# Editing a nanobody against a YmaF family protein

An arginine stood out among the largely hydrophobic strands of the binding site on this YmaF family protein from Bacillaceae. The binder was a 123-residue nanobody, and both chains are numbered sequentially, without an antibody numbering scheme.

Target sequence: MECTRQPLQIPHAHFFQGVTEMKEGHFHNLTGFSKPLNGNSYDGHFHYIEGLTTFDNQHYHRYYAKTGPPIPMLDGSHYHLFFGKSYRNYTDSEPTQFGGVVYSQQQRPVHQHFYSGRTSGPIGY

Starting nanobody: QVQLVESGGGLAKPGGSLRLSCVATGTILRLLIAGWYRQAPGKDRELVAEIFSGGLINYADSVKGRFTISRDDAKNAVYLQMSDLKSEDTAVYYCNIFALLRRGGDDRAYLYWGQGTRVTVSS

Predicted complex (target, then binder):
């Protein structure tokens, strides 16, 4: 028996799903696809996730995080868990354009949300 | 040290009901994600239900409409109400909890598993 044999690392990504904590009377959902990389269920790899939350309570937050390591499943696949703290919401005393979006004139408290979620199994080419 | 205490398993008749409980002991800052998995003999462990801190819930297709997951953050507990039980629901049921803890000035998240509670649905 070869004790040093390792599974191949293959290119893949994951769909992810998560939610923020309730804060300031609202919460947001997070969905998207992780950044891809080569990995397997046992190599300690992680993925970056990033994006915009859903638009709720007339705003959104950006987020960026690393997942935790792969959590193996018995079918040989894996998933990842993640948590993080969103970036602050934008506040406008004047109309501004960011990424082609004109933000509301309404004042609202600057805040952040903790969020958490998990990924699907591997998806890829 | 966090430990998960599962209870509520046992023997049920087809069409019957059971309620599983899982309580985390120890100090956690926040319960992020909790879930129930099951493993029947000779089969892979599968997700049954999971619930996020924001209230998002996912169910396996095989249990939708029959099982309900819930959580009590004040007690650091998660529950699975199982109704309309079928013989294919026979398995060892495991809870898991993804929790935020304070460690050395940092907040870190950890995944914990229970030891399992057996559910048997006799035909």
């Amino acid at each position: 028996m070869e004790c040093t044999r390792q599974p191949l690392q293959i290119p893949h990504a994951h769909f992810f799903q998560g939610v923020t904590e309730m804060k300031e009377g609202h919460f947001h959902n997070l969905t998207g696809f992780s950044k891809p990389l080569n990995g397997n269920s046992y190599d300690g790899h992680f993925h970056y996730i990033e994006g915009l939350t859903t638009f709720d309570n007339q705003h959104y937050h950006r987020y960026y995080a690393k997942t935790g390591p792969p959590i193996p499943m018995l079918d040989g696949s894996h998933y990842h868990l993640f948590f993080g703290k969103s970036y602050r919401n934008y506040t406008d005393s004047e109309p501004t354009q960011f990424g082609g979006v004109v933000y509301s004139q309404q004042q609202r408290p600057v805040h952040q949300h903790f969020y958490s979620g998990r990924t699907s199994g591997p998806i890829g080419y | 040290q966090v430990q998960l205490v599962e209870s509520g398993g046992g023997l049920a008749k087809p069409g019957g009901s059971l309620r599983l409980s899982c309580v985390a002991t120890g100090t956690i800052l926040r319960l992020l994600i909790a879930g129930w998995y099951r493993q029947a003999p000779g089969k892979d462990r599968e997700l049954v239900a999971e619930i996020f801190s924001g209230g998002l819930i996912n169910y396996a297709d095989s249990v939708k409409g029959r099982f309900t997951i819930s959580r009590d953050d004040a007690k650091n507990a998660v529950y699975l109400q199982m109704s309309d039980l079928k013989s294919e629901d026979t398995a060892v049921y495991y809870c898991n909890i993804f929790a935020l803890l304070r460690r050395g000035g940092d907040d870190r998240a950890y995944l914990y598993w229970g030891q399992g509670t057996r559910v048997t649905v006799s035909s």

That arginine, target R118, formed a salt bridge with binder E50, while binder R30 paired with target E21. The nanobody's CDR2 lay near target V19, and its CDR3 covered target L81 and F83.

Structures and outcomes alike were computed, and none was measured in a laboratory. Each candidate was made from the incumbent, the best design so far, and its edits were kept only if it improved on that design.

## 1. Positions 54 and 98

Changing G to N at position 54 and F to Y at position 98 left predicted binding about the same. In CDR2, N54 rested against target V19 and F27, which glycine had only grazed. In CDR3, Y98 kept contact with target L81 and F82 and hydrogen-bonded to the F82 backbone. Lost contacts at binder F52 and L56 may have offset these gains.

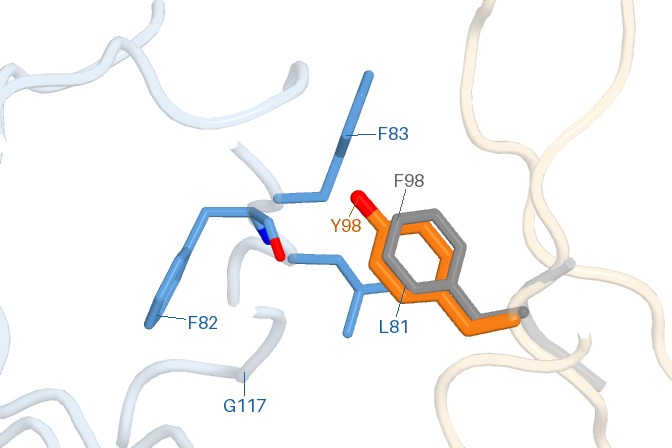
F to Y at position 98 near target L81, F82 and F83, with the old side chain gray, the new one orange and target residues blue. Throughout, dashed lines are the polar contacts of just the one model drawn; a bond that most other predictions lack is treated as absent in the text.

## 2. Positions 50 and 53

E to T at position 50 and S to T at position 53, both in CDR2, gave a poorer predicted binder that could not be placed reliably. S53 had only brushed target S116. Neutral threonine cannot replace E50's salt bridge to target R118, a plausible but unisolated cause.

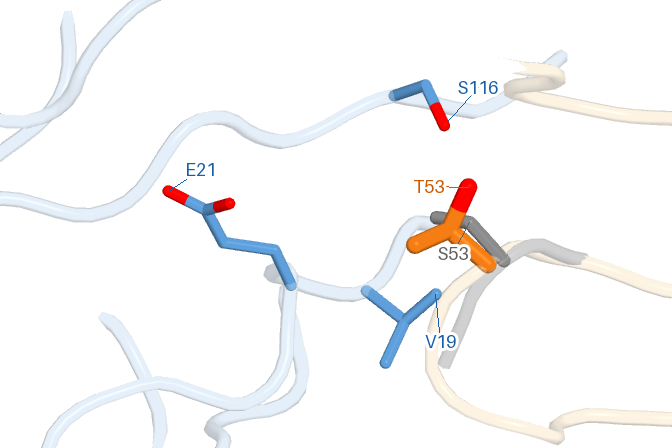
S to T at position 53, beside target V19, E21 and S116.

## 3. Positions 52 and 111

F to Y at position 52 with L to P at position 111 was predicted to weaken binding, leaving the binder's placement uncertain. F52 had touched target V19 and G117, and L111 in CDR3 had touched target I71 and L81. Either the added hydroxyl or proline's backbone constraint could have disturbed these nonpolar contacts.

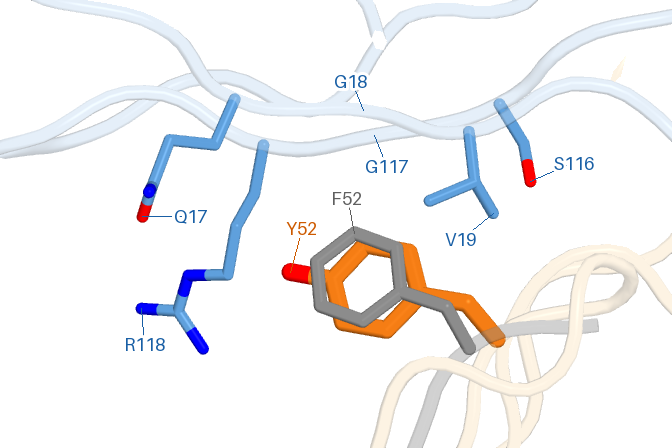
F to Y at position 52, near target V19, G117 and R118.

## 4. Positions 98 and 109

With F to Y at position 98 and A to G at position 109, predicted binding was essentially unchanged. Y98 retained target L81 but lost F82. Without alanine's methyl group, CDR3 position 109 only skimmed target F83, while binder L32 gained contact with target F114.

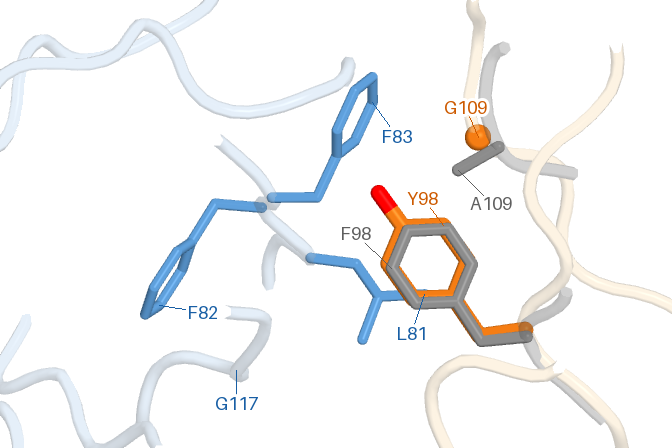
F to Y at position 98 and A to G at position 109, with target L81, F82 and F83.

## 5. Positions 54 and 56

G to W at position 54 and L to V at position 56 weakened predicted binding, and no dependable arrangement emerged. Tryptophan may have crowded the CDR2 loop near target V19 and T20, or the shorter valine may have missed leucine's partner, target Q17.

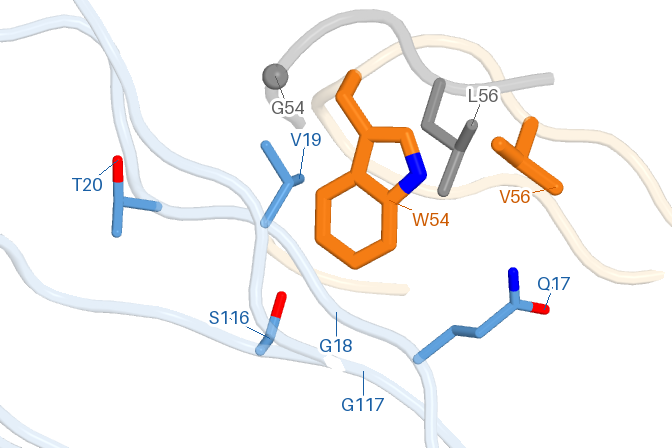
G to W at position 54 and L to V at position 56, near target Q17, V19 and T20.

## 6. Position 56

L to Y at position 56 alone made a poorer predicted binder, with no trustworthy geometry. Leucine had lain against target Q17, where a larger, more rigid aromatic side chain may have fitted badly.

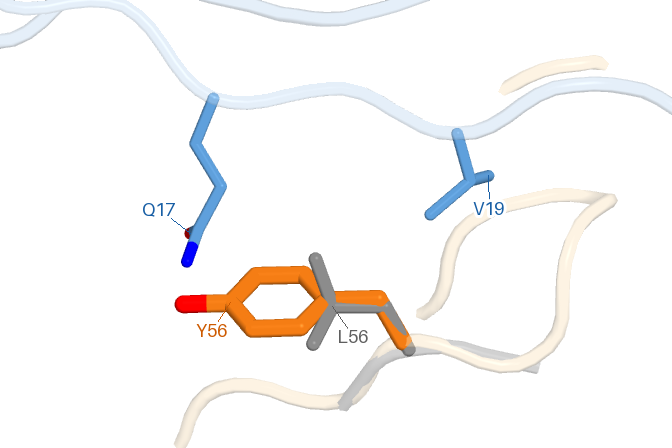
L to Y at position 56, laid onto the earlier design's pose, with target Q17 and V19.

## 7. Positions 53 and 54

S to I at position 53 with G to N at position 54 strengthened predicted binding, and this candidate became the incumbent. Both positions had previously made only marginal contact. I53 now lay against target E21, and N54 against target V19 and F27, suggesting that the larger side chains filled unused space. N54 had brought no net gain in candidate 1, which hinted at a role for isoleucine without isolating it.

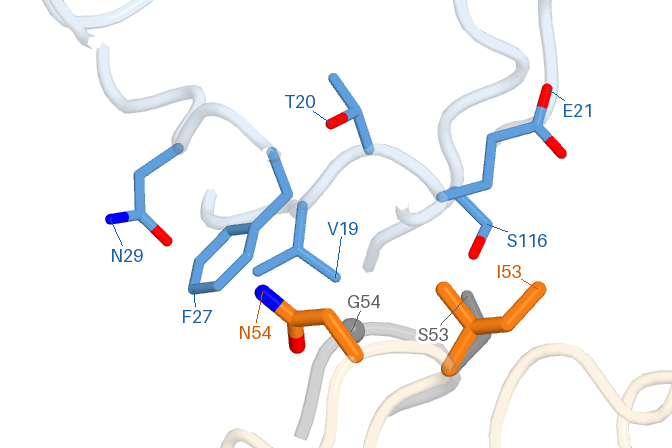
S to I at position 53 and G to N at position 54, with target V19, T20, E21 and F27.

## 8. Positions 50 and 100

Predicted binding was much weaker after E to Q at position 50 and L to Y at position 100, and the complex was poorly defined. Glutamine removed the charge facing target R118, while tyrosine enlarged a CDR3 side chain already touching target F83. Either could have been responsible.

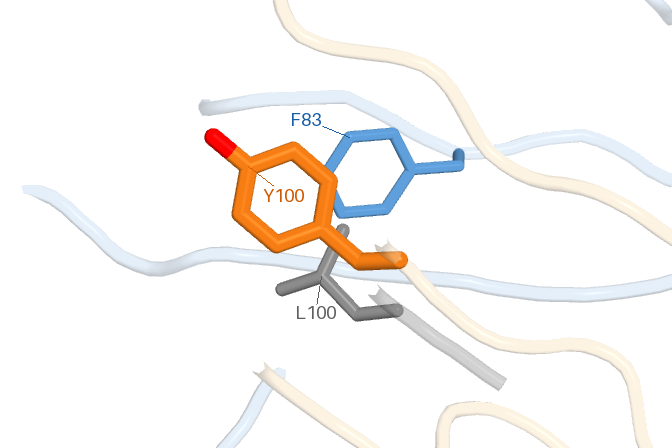
L to Y at position 100, beside target F83.

## 9. Positions 32 and 111

L to M at position 32 and L to I at position 111 yielded a poorer predicted binder whose position was unresolved. L32 in CDR1 had met target F83 and S116, and L111 had met target I71 and L81. Both replacements remained hydrophobic, suggesting that shape mattered at one or both positions.

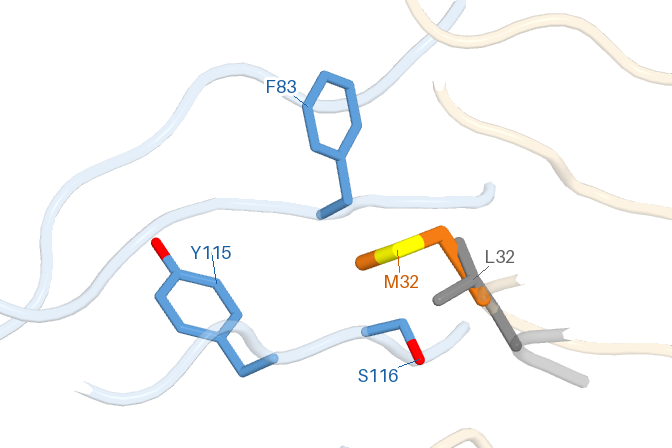
L to M at position 32, near target F83, Y115 and S116.

## 10. Position 111

On its own, L to M at position 111 was predicted to weaken binding. No reliable structure showed why, but the flexible, unbranched methionine may have matched target I71 and L81 less well than leucine.

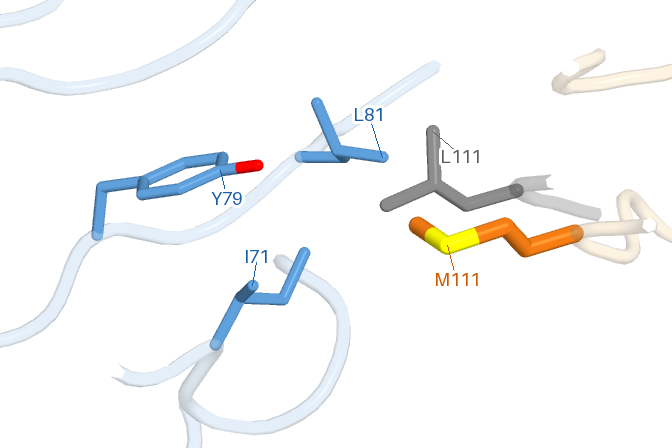
L to M at position 111, with target I71, Y79 and L81.

## 11. Position 109

A to V at position 109 produced a far poorer predicted binder, without a settled placement. Alanine had sat against target F83. Since glycine was tolerated in candidate 4, the likely problem was valine's branched bulk.

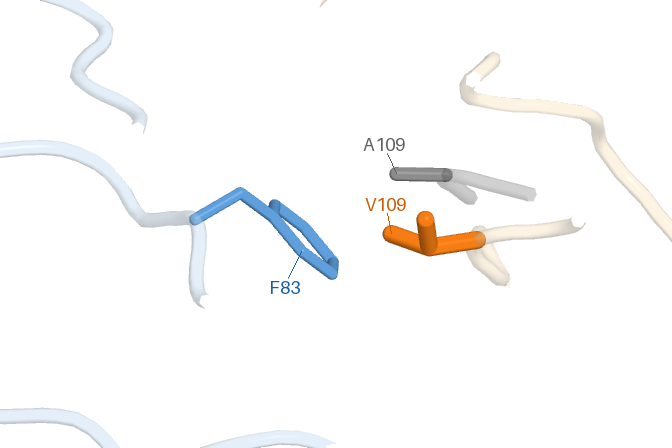
A to V at position 109, beside target F83.

## 12. Position 52

Predicted binding was stronger with F to L at position 52, which was carried forward. Leucine preserved the contact with target V19. Binder I53 gained target V19 and T20, and binder R30 added nonpolar contact with target E21, although binder L32 lost target S116. The smaller side chain may have let CDR2 settle closer.

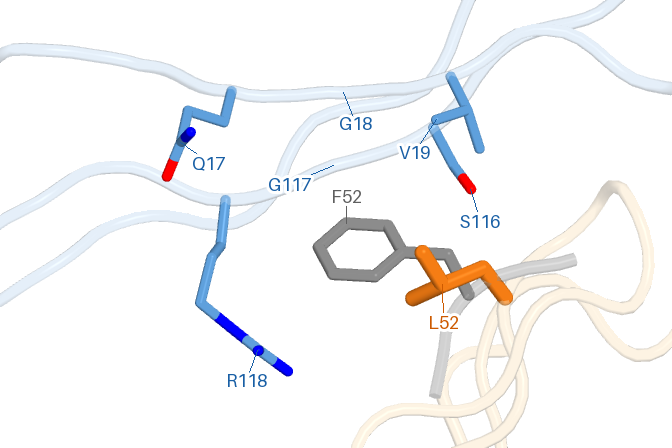
F to L at position 52, near target V19, G117 and R118.

## 13. Position 111

L to Y at position 111 weakened predicted binding. Tyrosine kept target L81 but lost I71, and binder I33 lost target G117. The ring may have shifted the interface, consistent with a preference for leucine's shape here.

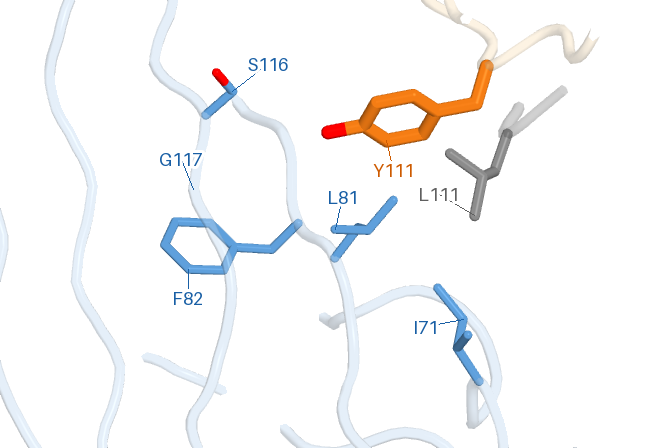
L to Y at position 111, with target I71, L81 and G117.

## 14. Positions 57 and 100

I to T at position 57 with L to V at position 100 gave a better predicted binder and a new incumbent. Position 57 in CDR2 had no persistent target contact before or after, and the smaller V100 still met target F83. Binder R30 traded nonpolar contact with target E21 for F114, binder L32 regained target S116, and binder L111 lost target I71. These shifts suggested a slight repositioning, but neither edit could be credited alone.

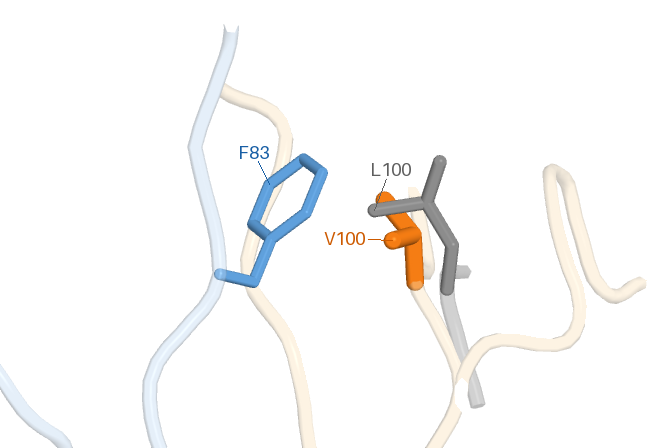
L to V at position 100, beside target F83.

## 15. Positions 34 and 108

A to M at position 34 in CDR1 and R to E at position 108 in CDR3 made little difference to predicted binding. Neither position engaged the target consistently, before or after. Binder I33 lost target S116 and binder I53 lost target Y115, without evident cost.

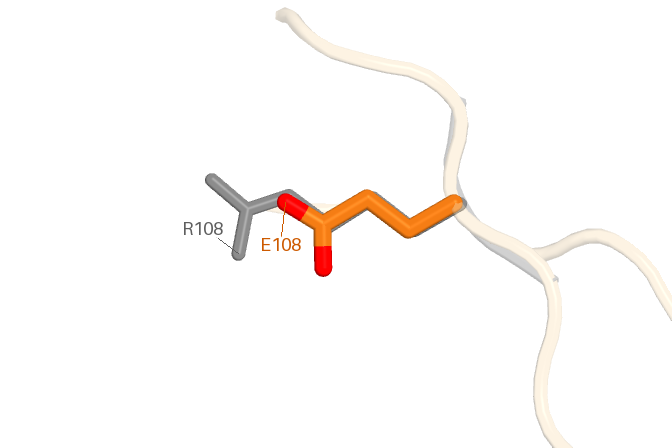
R to E at position 108, with no target residue close enough to be drawn.

## 16. Positions 30 and 53

R to Y at position 30 and I to T at position 53 were together predicted to weaken binding. Y30 kept target F114 but lost the salt bridge to E21. T53 hydrogen-bonded to target S116 and retained E21 and F114, but gave up V19, T20 and Y115. The lost charge pair, the reduced nonpolar contact or both probably outweighed the new bond.

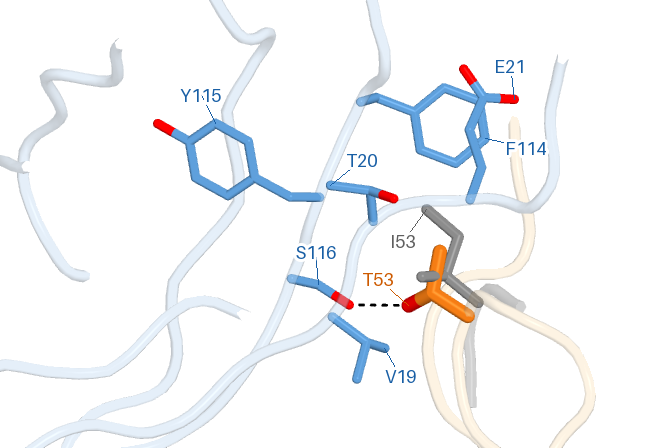
I to T at position 53, among target V19, T20, E21, F114, Y115 and S116.

## 17. Position 98

F to Y at position 98 alone left predicted binding much as it was. The ring stayed against target L81 and F82 but lost F83. As in candidates 1 and 4, the hydroxyl offered no apparent advantage.

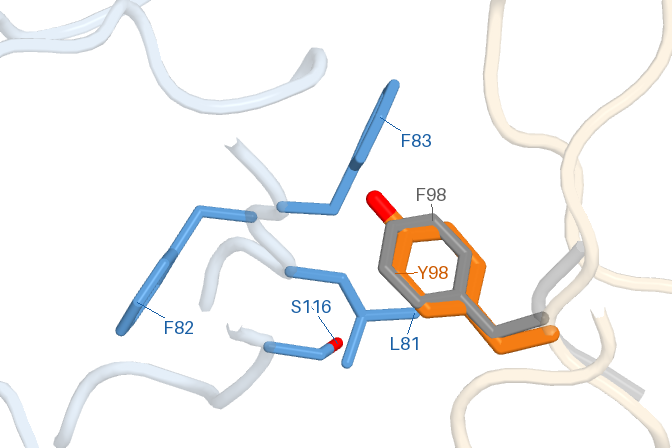
F to Y at position 98, with target L81, F82 and F83.

## 18. Position 108

R to E at position 108 had no clear effect on predicted binding. Arginine had lacked a lasting target partner, glutamate only grazed target F83, and binder F98 lost its F83 contact. With no salt bridge at stake, the charge apparently mattered little.

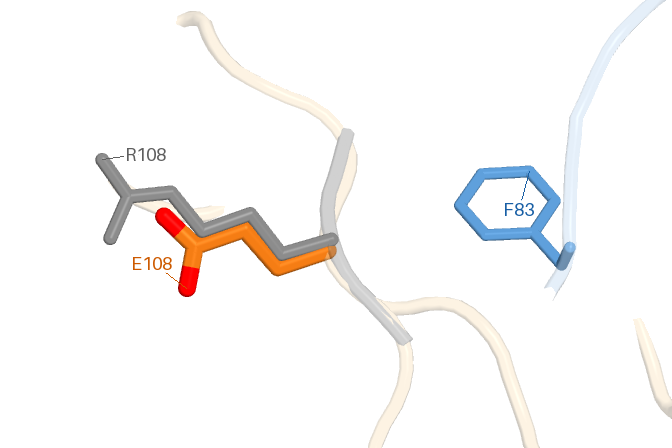
R to E at position 108, near target F83.

## The best design and what the target favors

Candidate 14 was the best overall, carrying L52, I53, N54, T57 and V100. It was a far better predicted binder than the starting nanobody, with a moderately confident modelled interface.

Final nanobody: QVQLVESGGGLAKPGGSLRLSCVATGTILRLLIAGWYRQAPGKDRELVAEILINGLTNYADSVKGRFTISRDDAKNAVYLQMSDLKSEDTAVYYCNIFAVLRRGGDDRAYLYWGQGTRVTVSS

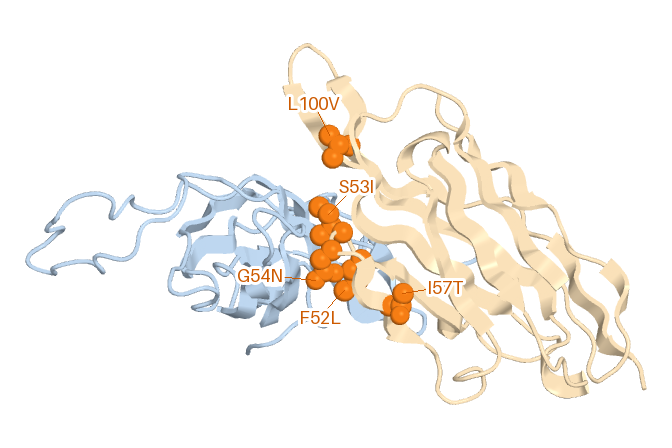
The final complex, with the target pale blue, the binder pale orange and side chains that differ from the start as orange spheres.

The predictions favored keeping binder E50 opposite target R118 and binder R30 opposite target E21, although neither charge was removed in isolation. Around target V19, E21 and F27, they favored leucine over phenylalanine at binder position 52, isoleucine paired with asparagine at 53 and 54, and leucine over tyrosine at 56.

Against target L81, F82 and F83, the favored binder offered an aromatic ring at 98, compact nonpolar side chains such as L32 and V100, a very small residue at 109 and leucine at 111. The predictions argued against added bulk at 109, against replacing L111 even with another hydrophobic residue, and against edit pairs that broke either salt bridge.